# Designing a nanobody against a HicA family toxin

The target is a type II toxin-antitoxin system HicA family toxin from Chloroflexota: MPANIEIFNMPRRYTPREVERIVRRLGWEFSHQTGSHVIYTKPGFSHVVIPESRSQVRVGTLASVCRQLGVTRFEFDKIALEVL

The starting nanobody, numbered sequentially along its chain: QVQLVESGGGLVQAGDSLRLSCAASGRDPSILAMGWFRQALGKEREFVAVIELIAGLTYYTDSVKGRFTISRDNAKNTVYLQMNSLKPEDTAVYYCARSRGYGRPLFENPGTYNYWGQGTQVTVSS

In silico complex, binder last:
């Protein structure tokens, strides 16, 4: 068992499907897809764009998703622990 | 339809504690946060505290940190504000509210809240 003092620093990577699940939990709904980009909308909020071309969402793309959602990466990761 | 019912306000002396409650009579599954705001005489309504309903994270305005604690009943239909070490500056009408928004800027903005209670007066005398 890893020691509690050692941070289980698992750089959390997410699949597009996992990101979509979190985005839906926050109240966005699927709108349409343009090429490899899936578009989610929520009335009164910014669109969220999720590329699904890879098995894992890139770090820079995830940062963009967090900005579009209006959350920090920390908040996103905490939500993920409850949703996934 | 969600109705919010606040209770627990009153007149107390500086240094005292009070606990506010906010019970909801219905469900709106799109609600993501529950918060407390306050409005002192002649001032605008200001953010006090919020608990977001996915992970249970809490956020506070600076002037109440360490003195006020927001919490949620296990049934999740009731939110509390425990107010310790009260000061005359805490005198205000306290409102509970619920929001479909998520994220720090939205939590602090009363314009993003969808449901409001009628308010309960808290008066702290010196």
């Amino acid at each position: 068992m890893p020691a509690n003092i050692e941070i289980f620093n698992m750089p959390r990577r997410y699949t597009p499907r996992e990101v979509e699940r979190i985005v839906r939990r926050l109240g966005w709904e699927f709108s349409h897809q343009t090429g490899s980009h899936v578009i989610y909308t929520k009335p009164g909020f910014s669109h969220v764009v999720i590329p699904e071309s890879r098995s894992q969402v890139r770090v820079g793309t995830l940062a963009s998703v967090c900005r579009q959602l209006g959350v920090t990466r920390f908040e996103f990761d905490k939500i993920a622990l409850e949703v996934l | 339809q969600v109705q919010l019912v606040e209770s627990g306000g009153g007149l107390v002396q500086a240094g005292d504690s009070l606990r506010l409650s906010c019970a909801a009579s219905g469900r709106d599954p799109s609600i993501l946060a529950m918060g407390w705001f306050r409005q002192a005489l002649g001032k605008e309504r200001e953010f006090v505290a919020v608990i977001e309903l996915i992970a249970g994270l809490t956020y506070y305005t600076d002037s109440v940190k360490g003195r006020f604690t927001i919490s949620r009943d296990n049934a999740k239909n009731t939110v509390y504000l425990q107010m310790n070490s009260l000061k005359p500056e805490d005198t205000a009408v306290y409102y509970c509210a619920r929001s479909r928004g998520y994220g720090r800027p939205l939590f602090e903005n009363p314009g993003t809240y969808n449901y409001w209670g009628q308010g309960t007066q808290v008066t702290v005398s010196s």

All structures and binding changes here are computed predictions, not measurements.

## Round 1: I54Y

What happens when a CDR2 isoleucine becomes tyrosine? Predicted affinity decreases, and the parent sequence stays. I54 rests against the target's R25, I79 and E82, whereas the variant has no reliable binding pose. The ring may be too bulky here.

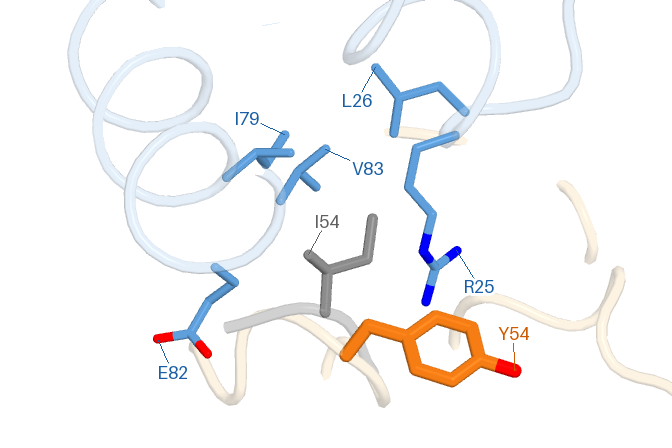
I54Y overlaid on the parent pose near target R25, I79 and E82, with the old side chain gray, the new one orange and the target blue. Dashes in these pictures mark polar contacts in a single prediction; the description keeps to bonds found in a majority of the models.

## Round 2: T112N

Does exchanging small polar residues in CDR3 matter? It does: predicted affinity increases, and T112N enters the parent sequence. Neither residue touches the target consistently, so the contacts leave the gain unexplained.

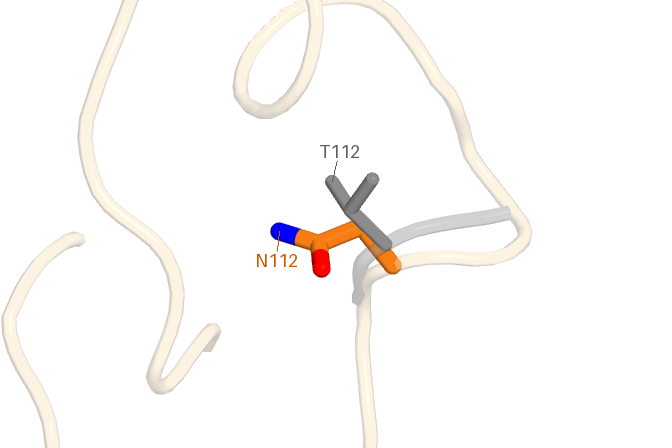
T112N, with no target residue close enough to draw.

## Round 3: L57Q+Y59G+R100G+Y102H

How does the nanobody respond to changes across CDR2 and CDR3? Predicted affinity falls sharply, and the set is discarded. In the parent, L57 lies against target F74, E75 and K78, and Y102 against L26, V71 and I79. Y59 hydrogen-bonds to target E75, and R100's backbone to K42. The variant cannot be placed confidently, plausibly because it gives up so much nonpolar surface, though no single mutation can be blamed.

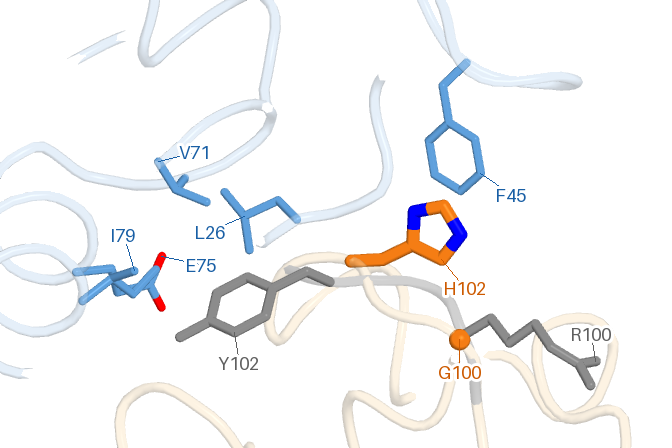
Y102H and R100G overlaid on the parent pose near target L26, F45, V71 and I79.

## Round 4: G56D+Y113I

What about aspartate in CDR2 with isoleucine in CDR3? Predicted affinity increases greatly, and both are carried forward. Neither position has a stable target contact before or after. Elsewhere, the binder's E52 and Y59 now pack against target E75, although this brings two negative charges together. An indirect adjustment of the loops may be responsible.

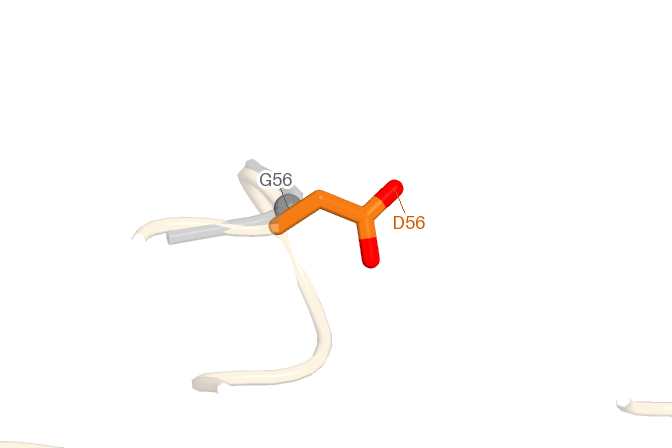
G56D, with no target residue within drawing range.

## Round 5: M34T+L106N

Suppose two hydrophobic residues turn polar? The result is a large decrease in predicted affinity, so the parent stands. L106 packs against target F45 and G70, while N106 only grazes F45. The binder's E52 and Y59 also lose their packing on target E75, and L57 loses F74. Position 34 makes no steady target contact but usually faces a nanobody's core, so threonine might unsettle the loops from beneath.

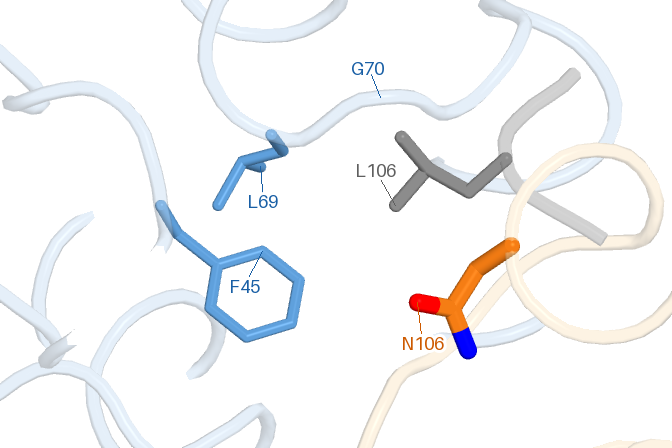
L106N beside target F45, L69 and G70.

## Round 6: L32Y+Y59N+G101I+Y102W

What follows from enlarging three side chains and shortening another? Predicted affinity drops steeply, and none is kept. The parent's L32 and Y102 both meet target L26, G101 brushes F45, and Y59 bonds to E75. No dependable pose remains. Larger residues could crowd the patch around L26, while asparagine may fall short of E75.

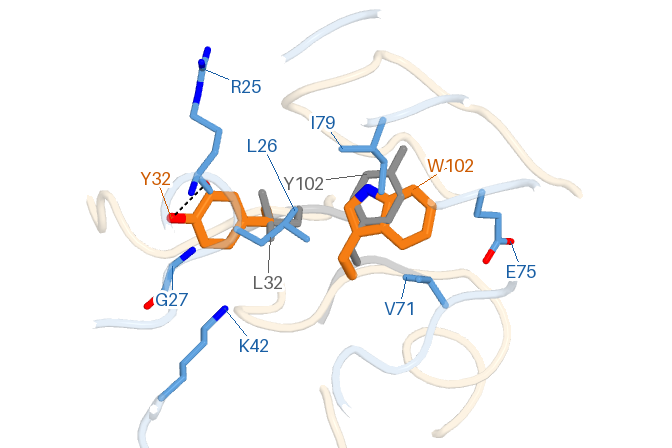
Y102W and L32Y near target L26, V71 and I79.

## Round 7: E52P+Y59H+G103L+R104Y

How do these substitutions in CDR2 and CDR3 fare? They lower predicted affinity greatly and are dropped. All these positions meet target E75: E52 by packing, Y59 by packing and a hydrogen bond, and R104 by a backbone hydrogen bond. G103 skims it along with G70 and V71. With the variant's pose uncertain, disruption around E75 is only a likely explanation.

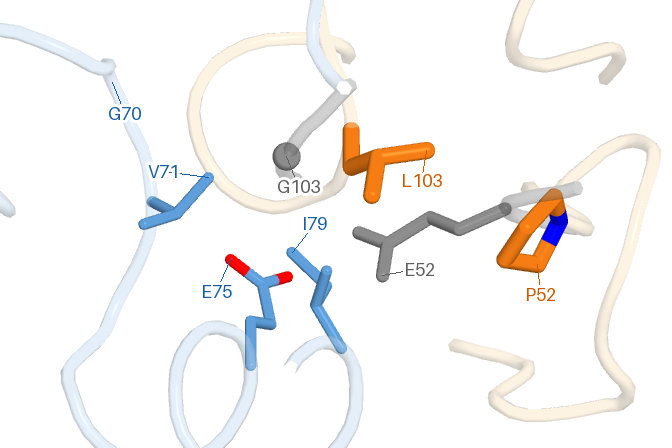
G103L and E52P overlaid on the parent pose near target G70, V71 and E75.

## Round 8: E52L+T58I+P105I+L106N

And three new aliphatic residues alongside an asparagine? Predicted affinity increases, and all four join the parent sequence. L52 keeps the packing on target E75 without glutamate's like charge. N106 trades leucine's contact with target F45 for hydrogen bonds to the backbone of L69 and G70, still resting against G70. P105 lay against target T72, whereas I105 just brushes G70, and position 58 remains without a steady contact.

Charge relief and new hydrogen bonds are both plausible contributors. L106N also appeared in round 5, so its effect seems to depend on the accompanying mutations.

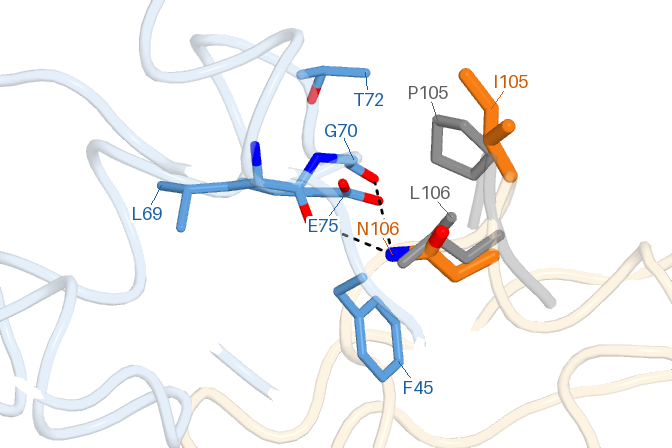
L106N and P105I near target F45, L69, G70 and T72.

## Round 9: L32I+G103T

What do two β-branched residues bring? A large loss of predicted affinity, leaving the parent unchanged. L32's contact with target L26 and G103's light touch on G70, V71 and E75 give way to an uncertain pose. Branching next to the backbone may fit poorly at either site.

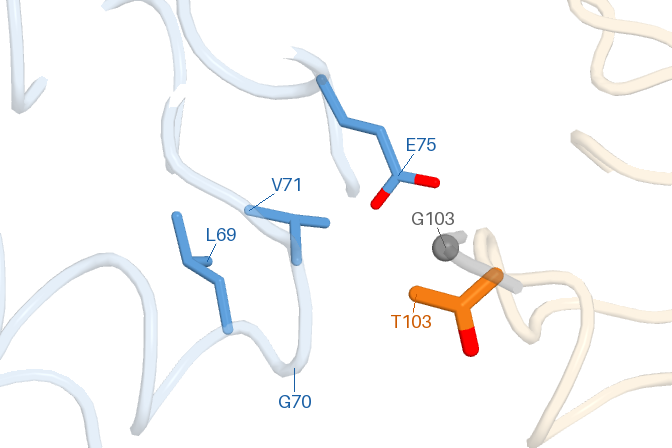
G103T near target G70, V71 and E75.

## Round 10: Y102R

Can arginine stand in for a CDR3 tyrosine? Predicted affinity decreases sharply, so Y102 stays. Its ring covers target L26, V71 and I79, and the variant finds no convincing pose. This hydrophobic patch probably suits an aromatic ring much better than a charge.

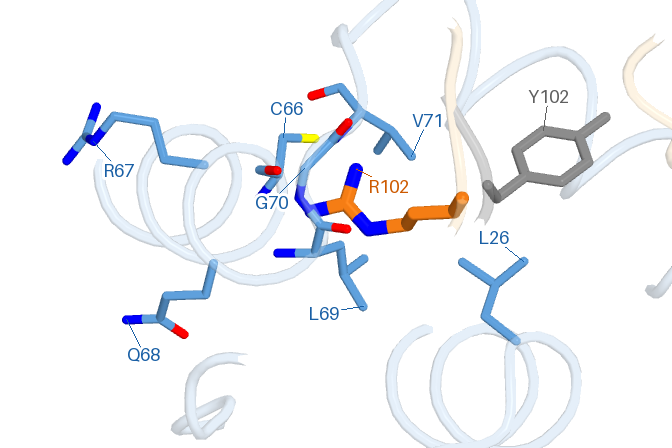
Y102R overlaid on the parent pose near target L26, L69 and V71.

## Round 11: I54W+A55E+G101H+R104A

What if three residues grow while an arginine shrinks? Predicted affinity is far lower, and the set is rejected. In the parent, I54 meets target R25 and E82, A55 meets K78, G101 grazes K42 and F45, and R104's backbone bonds to E75. Glutamate could in principle pair with K78, but no reliable pose emerges. Crowding is one possible cause.

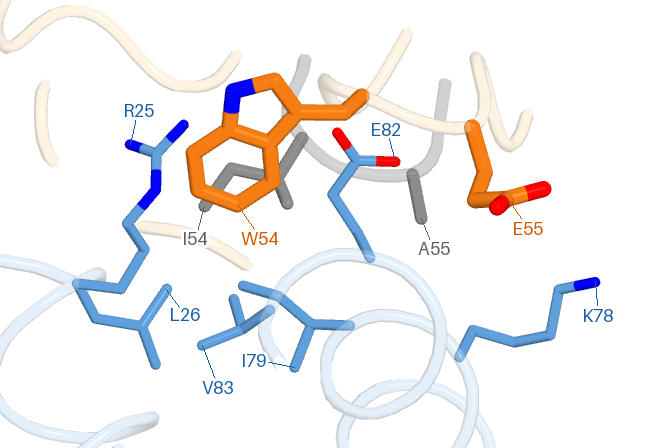
I54W and A55E near target R25, K78, I79 and E82.

## Round 12: S99G+P110Q

Does allowing CDR3 more backbone freedom matter? Predicted affinity is essentially unchanged, and the parent is retained. Neither position engages the target steadily, before or after. The binder's N112 gains contact with target F45, without evident benefit.

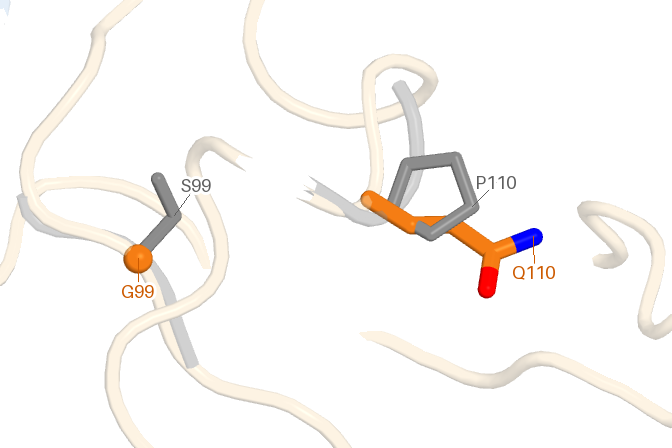
S99G and P110Q, with no target residue near enough to show.

## Round 13: G103K

How does lysine fare in place of a CDR3 glycine? Predicted affinity falls a long way, and glycine remains. G103 skims target G70, V71 and E75; despite the chance of a salt bridge to E75, the lysine variant has no trustworthy pose. Together with the leucine and threonine variants, this suggests little room for a side chain, or a backbone turn that needs glycine.

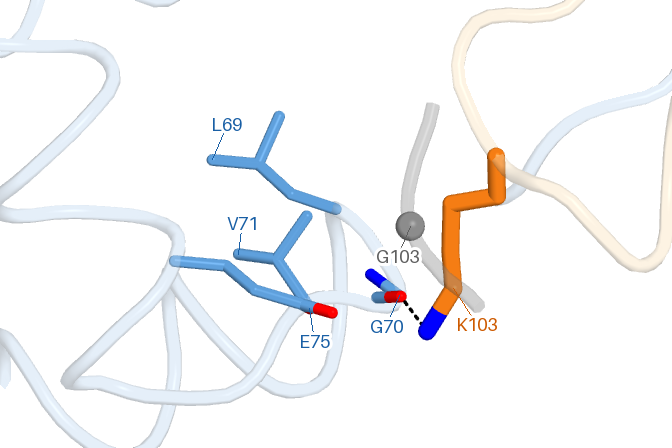
G103K beside target G70, V71 and E75.

## Round 14: I54Q

What does a polar amide do at position 54? It greatly decreases predicted affinity and is not adopted. Where I54 rests on target R25 and E82, Q54 meets K42, indicating a shifted pose. The binder also loses A55's contact with target K78 and N106's hydrogen bond to G70. Since tyrosine fared worse too, compact nonpolar shape probably matters here.

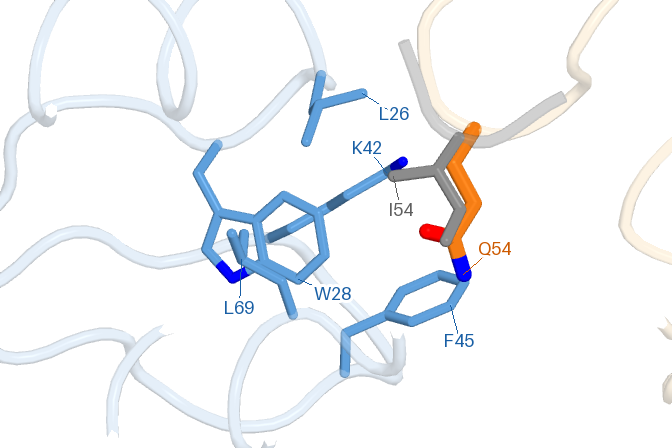
I54Q, with the parent binder overlaid on the new pose, near target L26, K42 and F45.

## Round 15: L57E

What comes of putting a negative charge at position 57? A steep decrease in predicted affinity, so leucine is kept. L57 lies across target F74, E75 and K78, while the variant cannot be positioned with confidence. Lost hydrophobic packing and repulsion from E75 likely outweigh any attraction to K78.

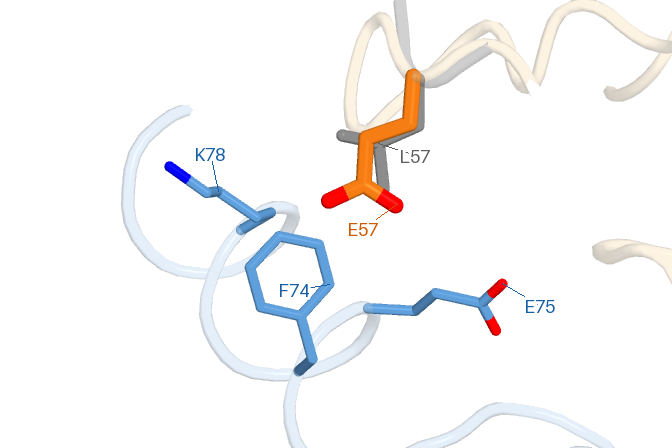
L57E overlaid on the parent pose near target F74, E75 and K78.

## Round 16: L32Q+I58T+I105E+N106L

Suppose positions 58 and 106 revert while 32 and 105 turn polar? Predicted affinity decreases greatly, and the parent holds. The variant has no credible pose. Leucine's side chain cannot make N106's hydrogen bonds to target L69 and G70, and glutamine may suit target L26 less well than L32 does. I105 only brushed target G70 and I58 had no steady contact, but the individual effects cannot be separated.

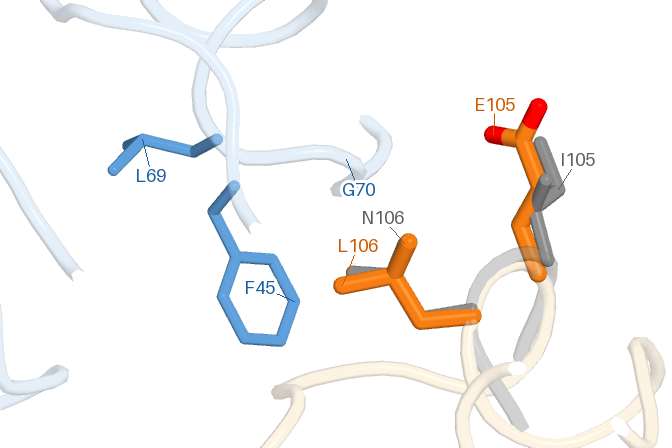
N106L and I105E overlaid on the parent pose near target F45, L69 and G70.

## The resulting design

The best design comes from round 8 and carries E52L+G56D+T58I+P105I+L106N+T112N+Y113I. Its interface is modelled confidently, and its predicted affinity is far above the starting nanobody's.

Its sequence is: QVQLVESGGGLVQAGDSLRLSCAASGRDPSILAMGWFRQALGKEREFVAVILLIADLIYYTDSVKGRFTISRDNAKNTVYLQMNSLKPEDTAVYYCARSRGYGRINFENPGNINYWGQGTQVTVSS

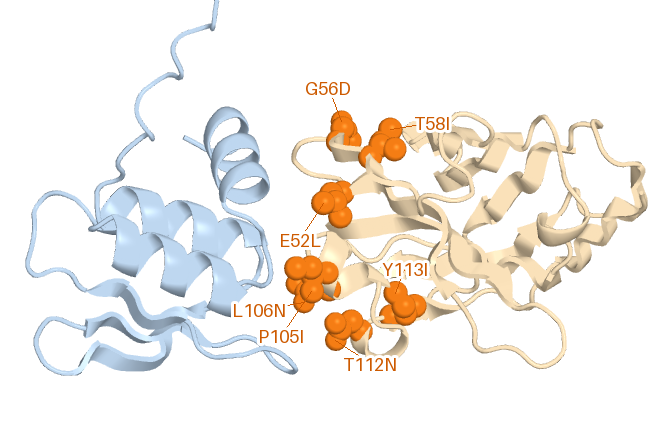
The final complex, with the target pale blue, the binder pale orange and the side chains that differ from the start as orange spheres.

## What this target wants from a binder

The predictions favor uncharged, closely fitting side chains on the target's helices: binder Y102 over L26, V71 and I79, L32 beside L26, I54 against R25 and E82, and A55 and L57 along the stretch from F74 to K78. Single substitutions support Y102, I54 and L57 most directly, along with glycine at 103.

Around target E75, the favored design offers neutral packing from L52 and hydrogen bonds from Y59 and the R104 backbone. At the target's loops, it bonds to K42 through the R100 backbone and to L69 and G70 through N106, whose value appears to depend on context. T112N and the G56D+Y113I pair improve predicted affinity without steady contacts of their own.

The predictions argue against charges at binder positions 57 and 102, bulky or polar replacements at 54, and side chains at 103, even where an opposite charge on the target lies nearby.